# Mutating a nanobody against a bacterial AMP-dependent synthetase/ligase domain-containing protein

The target was a bacterial AMP-dependent synthetase/ligase domain-containing protein.

Target sequence: MYPGEIAKSTPDKPAIIMSDTGESMSFLELHEYAERMANLFQAAGLKPGDHVALCLENRMEFLPICWGAHYAGLYYTAISSRLTAPEMAYIINDCGAGAFITSTYKAQEAIELEDDIPHVFAT

Starting nanobody, numbered sequentially along the chain: QVQLQESGGGLVQPGGSLRLSCAASGFTVEYFTMGWFRQAPGKEREFVAASFSFFDLTNYADSVKGRFTISTDNAKNTVYLQMNSLNSGDTAVYYCAAITSSRRAMTKAEKYDYWGQGTQVTVSS

The two are predicted to dock like this:
Amino acid sequence: MYPGEIAKSTPDKPAIIMSDTGESMSFLELHEYAERMANLFQAAGLKPGDHVALCLENRMEFLPICWGAHYAGLYYTAISSRLTAPEMAYIINDCGAGAFITSTYKAQEAIELEDDIPHVFAT
Amino acid sequence: QVQLQESGGGLVQPGGSLRLSCAASGFTVEYFTMGWFRQAPGKEREFVAASFSFFDLTNYADSVKGRFTISTDNAKNTVYLQMNSLNSGDTAVYYCAAITSSRRAMTKAEKYDYWGQGTQVTVSS
Repeated sequence: MYPGEIAKSTPDKPAIIMSDTGESMSFLELHEYAERMANLFQAAGLKPGDHVALCLENRMEFLPICWGAHYAGLYYTAISSRLTAPEMAYIINDCGAGAFITSTYKAQEAIELEDDIPHVFAT
Repeated sequence: QVQLQESGGGLVQPGGSLRLSCAASGFTVEYFTMGWFRQAPGKEREFVAASFSFFDLTNYADSVKGRFTISTDNAKNTVYLQMNSLNSGDTAVYYCAAITSSRRAMTKAEKYDYWGQGTQVTVSS
């Protein structure tokens, strides 16, 4: 069941609630965020069947970014923020990711020094 | 086909202001890192400002911080550079540029794939 279908019938229903803050995102908000992410991936030249890698801490945007990848027909691999840049680069290359999305400035900075990663996005 | 067209350059007195525009076609500016660079006669092209408006990221050269502001109008597919408190050191040809990612290399001209033709800004007393 896709967030976009639920957003049509119950757009204001909570889809995500953060247990530590109580912050929430409705199904409409989730769907719209996922659409924006799919558009970003497509603008970066990613095609259905391509891969993205994610290094996102415990954050609300994790699920919308995963659904954005799904909307664009992409596979995703989640990477621990505890890894070093060479270890992250190994995983990104092993899965053949065409883009890397991270919520941490230090992960972004470290990975951008690795020349073999084609697109790096920070939230 | 990607095109970038700068406008808004001209002659201005010290302490004055100008607003540069960069109209883009062939791509959506929201999804690109957009940059402004400048080149004075006999000097290398230098970084001025850049943005990736999708995630609200901006970067400024130290020489322009607090005086210049980069902004984007996604509905018009246009990027702006508001230049305040201009001085003679700001005299240059200003270039709009774009790349497809938000990589940390926003300040590195060699990473930008697309360039405008430039617009002259002259600050004279």

Nothing was measured in the lab: every structure was predicted, and each effect was judged from the computed interface.

## CDR2 and CDR3 at the target surface

The first mutant, Phe52Leu/Ser102Gly/Arg104Pro, was predicted to hurt binding. In the starting nanobody, CDR2 Phe52 lay against target Leu40 and Phe121, while in CDR3, Ser102 hydrogen-bonded to the backbone of target Val120 and Arg104 only grazed the surface. The mutant could not be placed reliably. A smaller hydrophobic side chain or a CDR3 backbone altered by glycine and proline could each have been responsible.

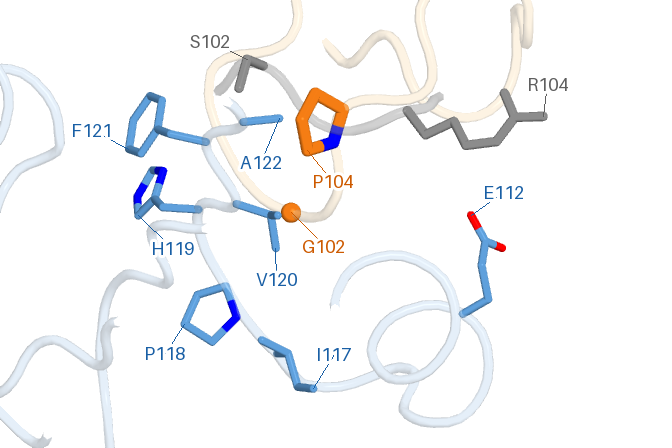
Arg104Pro and Ser102Gly near target Glu112 and Ile117 to Ala122, with old side chains in gray, new ones in orange and target residues in blue. In every panel, a dashed line is a polar contact in that particular model; only those that persist from model to model count as bonds in the text.

Against the target, the Glu30Gln/Phe54Tyr/Ala105Tyr form was predicted to perform far worse than the current lead, still the starting sequence. CDR1 Glu30 had formed a salt bridge with target Arg36. CDR2 Phe54 had hydrogen-bonded to that arginine through its backbone and rested its ring on target Arg36, Met37 and Leu40, while CDR3 Ala105 had scarcely reached target Glu112. No convincing pose emerged, so the lost charge, added hydroxyl and extra bulk all remained suspects.

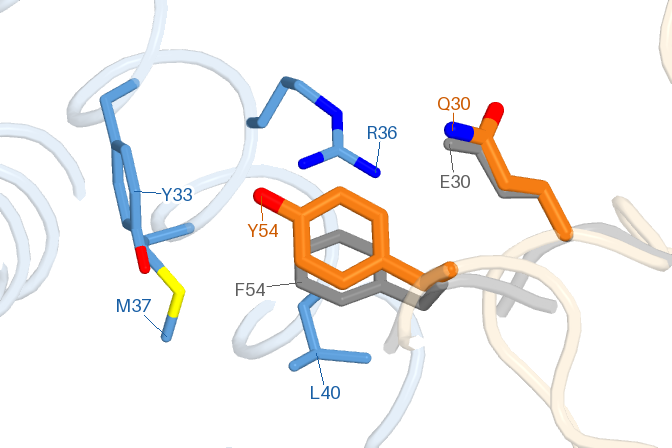
Phe54Tyr and Glu30Gln laid onto the earlier design's pose, beside target Tyr33, Arg36, Met37 and Leu40.

Carrying Phe52Val/Arg104Leu, the binder formed a weaker predicted interaction than the current lead. Its placement was uncertain, leaving no new contacts to interpret. Valine would probably fall short of target Leu40 and Phe121, which the Phe52 ring had reached, although replacing the lightly engaged Arg104 may also have mattered.

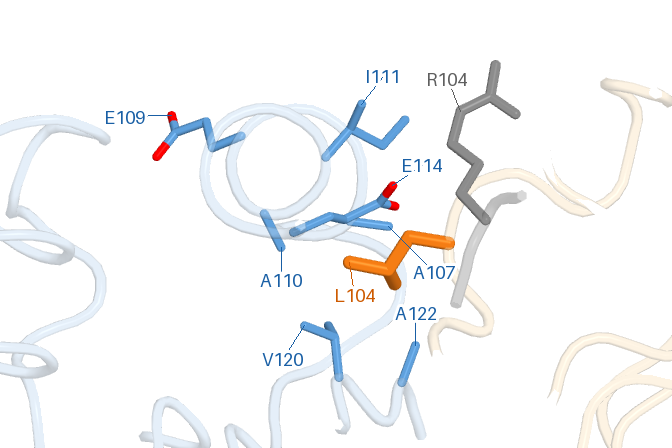
Arg104Leu near target Ala107, Ala110, Ile111 and Glu114.

The Phe32Tyr/Leu57Gln/Thr100Ser change was predicted to help binding, and this mutant became the current lead. CDR2 Leu57 had only brushed target Ala122, whereas Gln57 hydrogen-bonded to the backbone of target Ala122 and Thr123, a natural role for an amide beside exposed main chain. CDR1 residue 32 made no lasting contact in either form, and CDR3 residue 100 lost a faint contact with target His119. Binder Arg103 also gained a hydrogen bond to the backbone of target Pro118. The glutamine offered the most obvious explanation, but it was not tested alone.

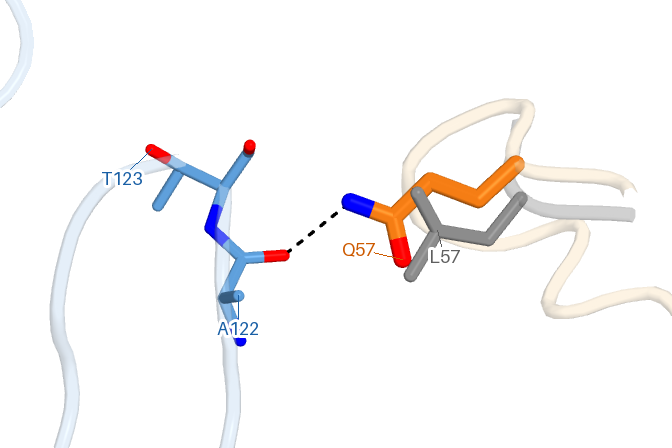
Leu57Gln beside target Ala122 and Thr123.

## The helix around target Leu40

The Glu30Ser/Phe54Tyr/Lys111Tyr form fared far worse in prediction than the current lead. Serine could not reproduce the Glu30 salt bridge to target Arg36, and tyrosine again added a hydroxyl to a ring that had sat against target Met37 and Leu40. CDR3 Lys111 had made no consistent contact. With no dependable pose for the mutant, the first two mutations were simply the likelier causes.

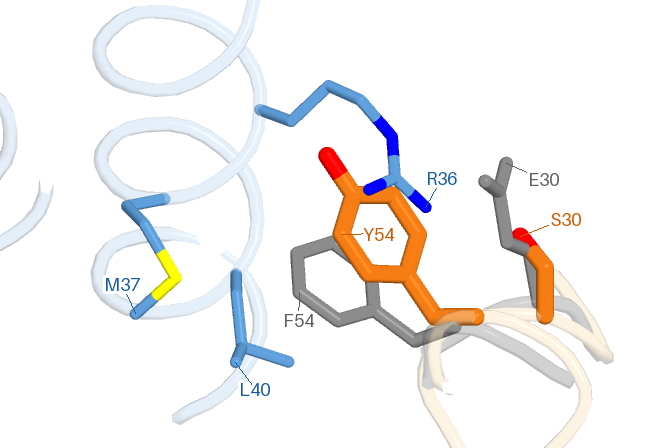
Phe54Tyr and Glu30Ser superposed on the earlier design's pose, with target Arg36, Met37 and Leu40.

With Tyr31Thr/Phe55Tyr, the modelled interaction was much weaker than that of the current lead. CDR1 Tyr31 had covered target Asn39, Leu40 and Ala43, and CDR2 Phe55 had spanned target Met37, Ala122 and Thr123. The mutant had no well-defined binding position. Threonine may have covered too little of the helix, or the hydroxyl at binder position 55 may have been costly to bury.

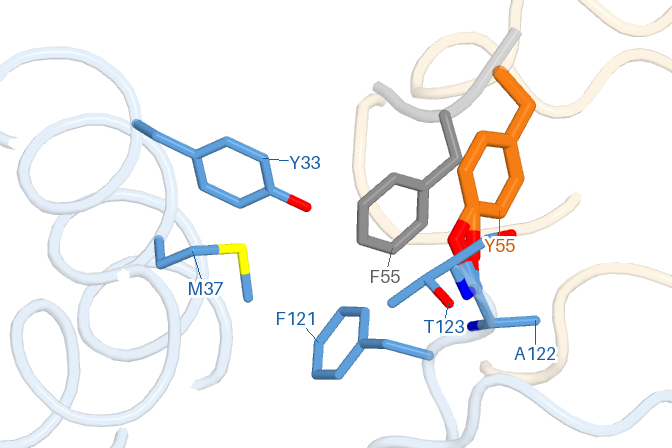
Phe55Tyr among target Tyr33, Met37, Phe121, Ala122 and Thr123.

## CDR3, the target strand and the adjoining helix

The Arg103Pro/Arg104Tyr change in CDR3 improved predicted binding and was carried forward. Pro103 gave up the arginine's hydrogen bond to the backbone of target Pro118 and settled against target Ala122. Where Arg104 had leaned on target Ala110, Tyr104 covered target Ala107, Ala110, Ile111 and Ala122 and hydrogen-bonded to the backbone of target Ser103. Binder Lys108 also gained a salt bridge with target Glu114. An aromatic ring plausibly suited this alanine-rich patch better than a charged chain, and proline may have steadied the loop.

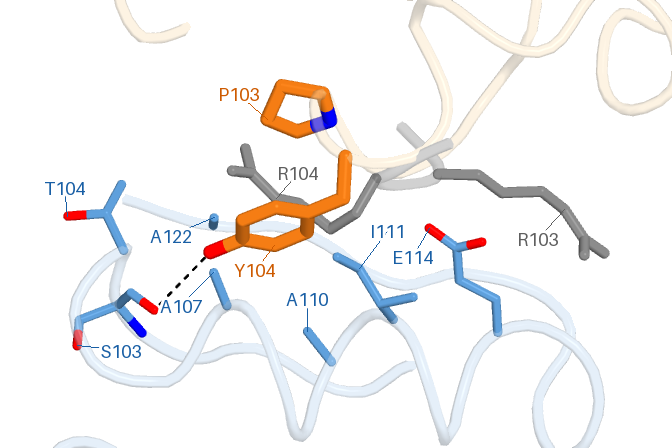
Arg104Tyr and Arg103Pro with target Ser103, Ala107, Ala110, Ile111 and Ala122.

Against the target, the Gln57Leu/Ser100Thr form was computed to perform far worse than the current lead. Both mutations restored starting residues. Leu57 still touched target Ala122 but could not make the glutamine's hydrogen bond to its backbone. Ser100 had by now acquired a backbone hydrogen bond to target His119, whereas Thr100 only skimmed target His119 and Phe121. Neighbouring binder Ser101 lost its bond to the backbone of target Val120, suggesting that the added methyl group disturbed the loop's fit along the strand.

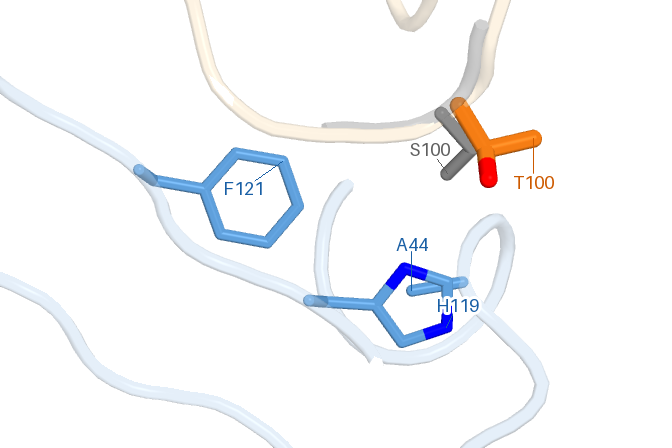
Ser100Thr near target Ala44, His119 and Phe121.

Carrying Phe55Glu/Tyr104Arg, the binder was expected to interact more weakly than the current lead. Glu55 kept only a slight contact with target Ala122, as might be expected of a charge in a largely nonpolar site. The pose shifted: Arg104 moved to target Tyr105, Gln108, Glu109 and Glu112, and the backbone of binder Ser102 bonded to target Gln108. The salt bridges from binder Lys108 and Lys111 to target Glu114 and Asp115 were lost, and the new contacts apparently did not compensate.

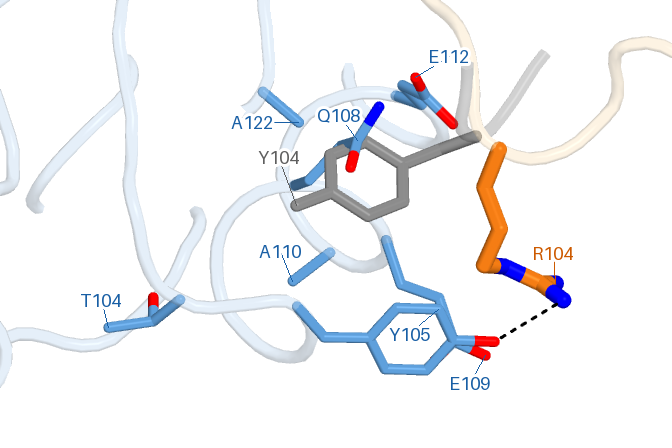
Tyr104Arg with target Tyr105, Gln108, Glu109, Ala110 and Glu112.

The Ser102Val/Tyr104Lys change was predicted to hurt binding severely. Ser102 had paired backbone to backbone with target Val120, but valine made only glancing contact there. Lys104 left the hydrophobic patch for target Glu112 and a salt bridge with target Asp115. Binder Tyr31 and Gln57 gained contacts, yet Phe54 and Ser101 lost their hydrogen bonds and Lys108 its salt bridge. A new ion pair seemed a poor trade for such widespread disruption.

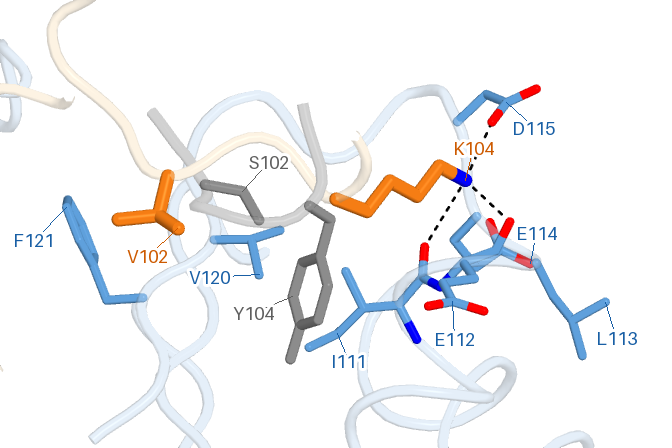
Tyr104Lys and Ser102Val, with the old binder laid onto the new pose, near target Glu112, Asp115, Val120 and Phe121.

## CDR1 and its neighbouring loops

The Glu30Asp/Phe54Tyr form performed far worse than the current lead in the prediction. Aspartate kept the charge that had paired with target Arg36 but shortened its reach, and no trustworthy pose resulted. Every mutant containing Phe54Tyr had now done badly, consistent with a hydroxyl being unwelcome near target Met37 and Leu40. Each had also changed binder Glu30, however, so the two effects could not be separated.

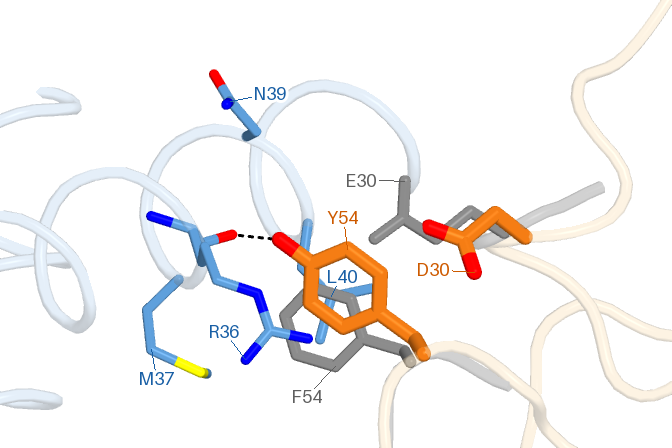
Phe54Tyr and Glu30Asp beside target Arg36, Met37, Asn39 and Leu40.

With Tyr31Lys/Ser101Gly, the binder's computed interaction was far weaker than that of the current lead. Lys31 still lay across target Asn39, Leu40 and Ala43, and Gly101 used its own backbone to replace the serine's hydrogen bond to the backbone of target Val120. The contacts therefore did not explain the loss. Poorer packing without the ring, or a looser CDR3, were possibilities.

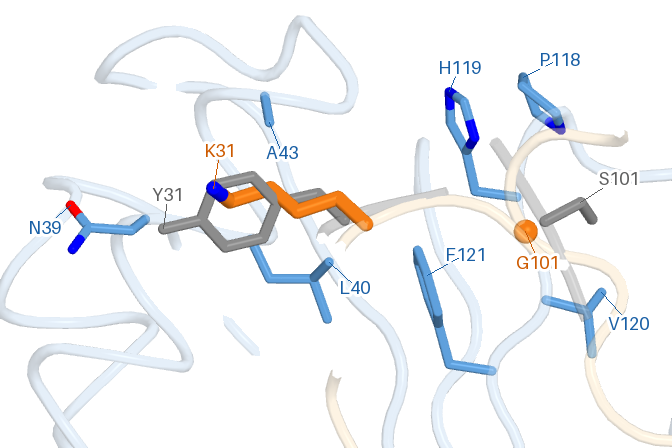
Tyr31Lys and Ser101Gly with target Asn39, Leu40, Ala43 and Pro118 to Phe121.

The Ile99Thr/Pro103Ile change was roughly neutral for predicted binding, and the current lead was kept. CDR3 residue 99 had no persistent target contact before or after. Ile103 lost the proline's contact with target Ala122 at little apparent cost, suggesting that proline was not essential there.

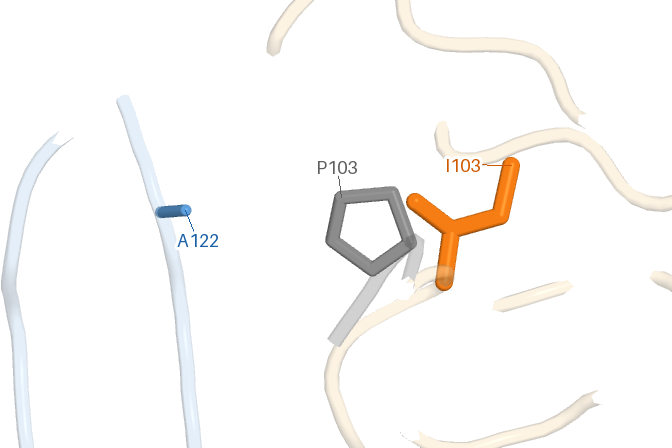
Pro103Ile near target Ala122.

Against the target, the Tyr31Pro/Phe54Ile form was predicted to fall far below the current lead. Pro31 retained target Leu40 and Ala43 but lost Asn39. Ile54 kept only target Leu40, losing the packing against Arg36 and Met37 and the backbone hydrogen bond to Arg36. Binder Tyr32 picked up target Ala43, while the Glu30 salt bridge disappeared. The smaller side chains seemed unable to cover the helix as the aromatic rings had.

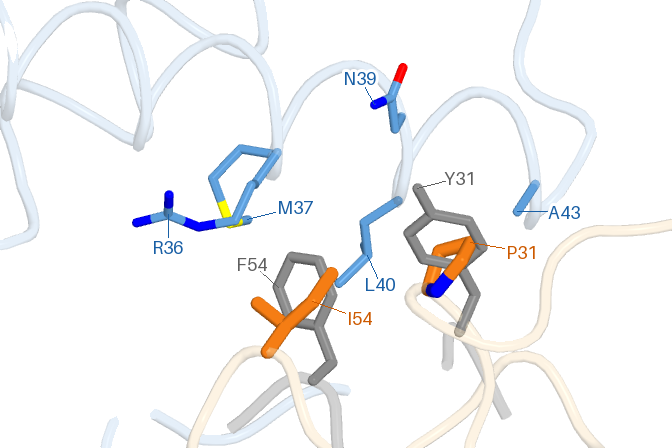
Tyr31Pro and Phe54Ile against target Arg36, Met37, Asn39, Leu40 and Ala43.

## In and around the aromatic contacts

Carrying Thr33Ser/Asp56Gly, the binder formed a stronger predicted interaction than the current lead and replaced it. Neither CDR1 position 33 nor CDR2 position 56 touched the target consistently, before or after, so direct contacts did not account for the gain. Smaller residues may have let the nearby aromatic side chains settle more easily, with glycine perhaps easing the CDR2 turn, but that remained conjecture.

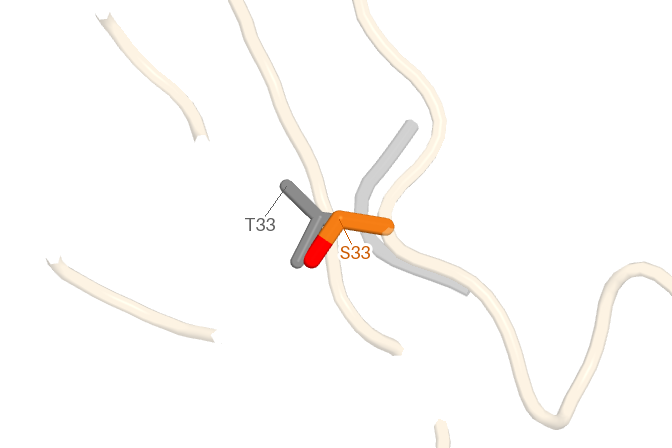
Thr33Ser, with no target residue close enough to be drawn.

The Ser100Thr/Tyr104Arg change sharply reduced predicted binding. Ser100 had hydrogen-bonded to target His119 through both backbone and side chain, whereas threonine hardly met it. Arg104 merely grazed target Ala107, where tyrosine had covered the whole hydrophobic patch. Binder Ser101 and Ser102 lost their bonds to target Val120, and binder Lys108 its salt bridge to target Glu114. Both mutations had appeared in earlier losing mutants, and both plausibly contributed here.

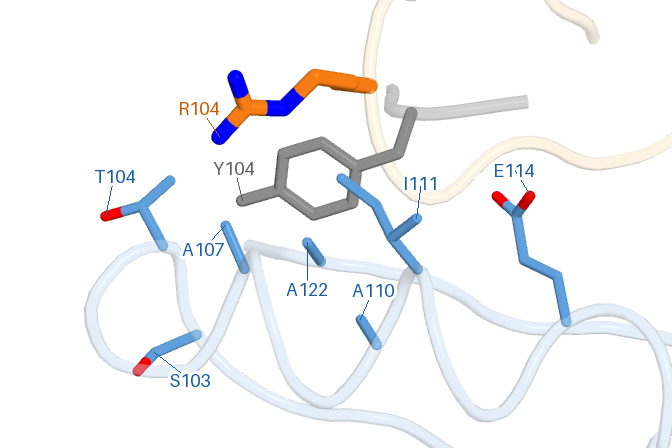
Tyr104Arg near target Ala107, Ala110, Ile111, Glu114 and Ala122.

The Phe54Gln/Phe55Tyr form was modelled as performing far worse than the current lead. Together, the two phenylalanines had covered target Arg36, Met37, Leu40, Ala122 and Thr123. The mutant could not be positioned with confidence, but both mutations added polarity, which probably suited this mostly hydrophobic surface poorly.

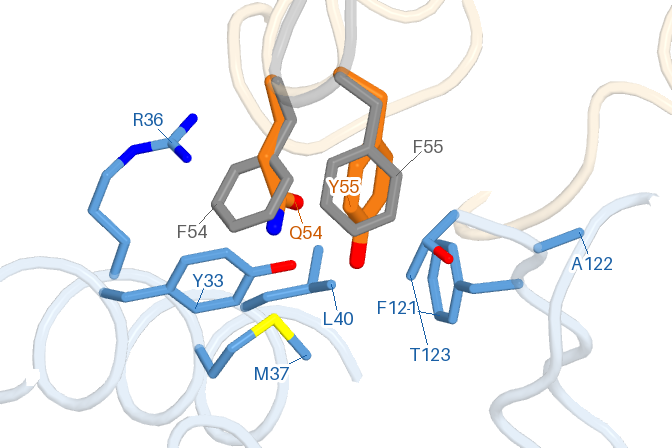
Phe55Tyr and Phe54Gln laid onto the earlier design's pose, with target Arg36, Met37, Leu40, Ala122 and Thr123.

## The whole interface

The best design overall was the Thr33Ser/Asp56Gly mutant, which also inherited Phe32Tyr/Leu57Gln/Thr100Ser and Arg103Pro/Arg104Tyr. Its predicted binding was far better than that of the starting nanobody, and its interface was modelled with confidence.

Final sequence: QVQLQESGGGLVQPGGSLRLSCAASGFTVEYYSMGWFRQAPGKEREFVAASFSFFGQTNYADSVKGRFTISTDNAKNTVYLQMNSLNSGDTAVYYCAAISSSPYAMTKAEKYDYWGQGTQVTVSS

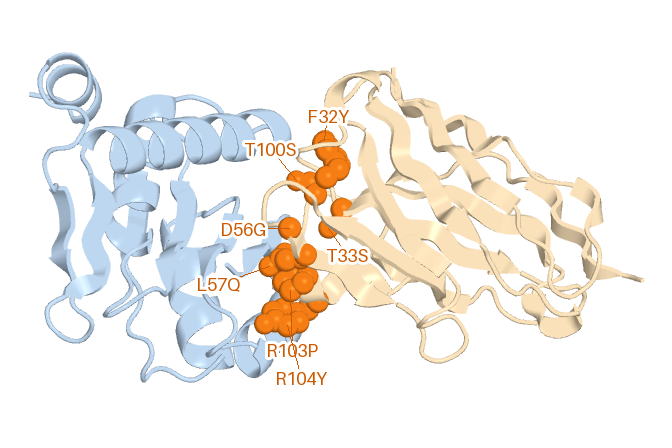
The final complex, with the target in pale blue, the binder in pale orange and side chains that differ from the start as orange spheres.

## What this target wants from a binder

Because mutations always came in groups, the preferences at single positions were inferences. Over the target helix from Arg36 to Ala43 and the nearby Phe121 to Thr123, the predictions favored broad aromatic side chains: binder Tyr31, Phe52, Phe54 and Phe55. Binder Tyr32 added a hydrogen bond to the backbone of target Ala43. Another ring, binder Tyr104, suited the patch formed by target Ala107, Ala110, Ile111 and Ala122.

Along the target strand from His119 to Ala122, they favored hydrogen bonding, from small serines at binder positions 100 to 102 and a glutamine at 57. Binder Lys108 and Lys111 supplied positive partners for target Glu114 and Asp115. Small residues were favored at binder positions 33 and 56, while 99 and 103 appeared tolerant. The case for binder Glu30 was less clear, since every mutant replacing it lost ground but its salt bridge was not among the final contacts.

The predictions went against mutants that shrank the binder's contacting aromatics or made the CDR2 phenylalanines more polar, even by a hydroxyl. They also disfavored those that put a positive charge in place of Tyr104, or exchanged the CDR3 serines for glycine or a beta-branched residue.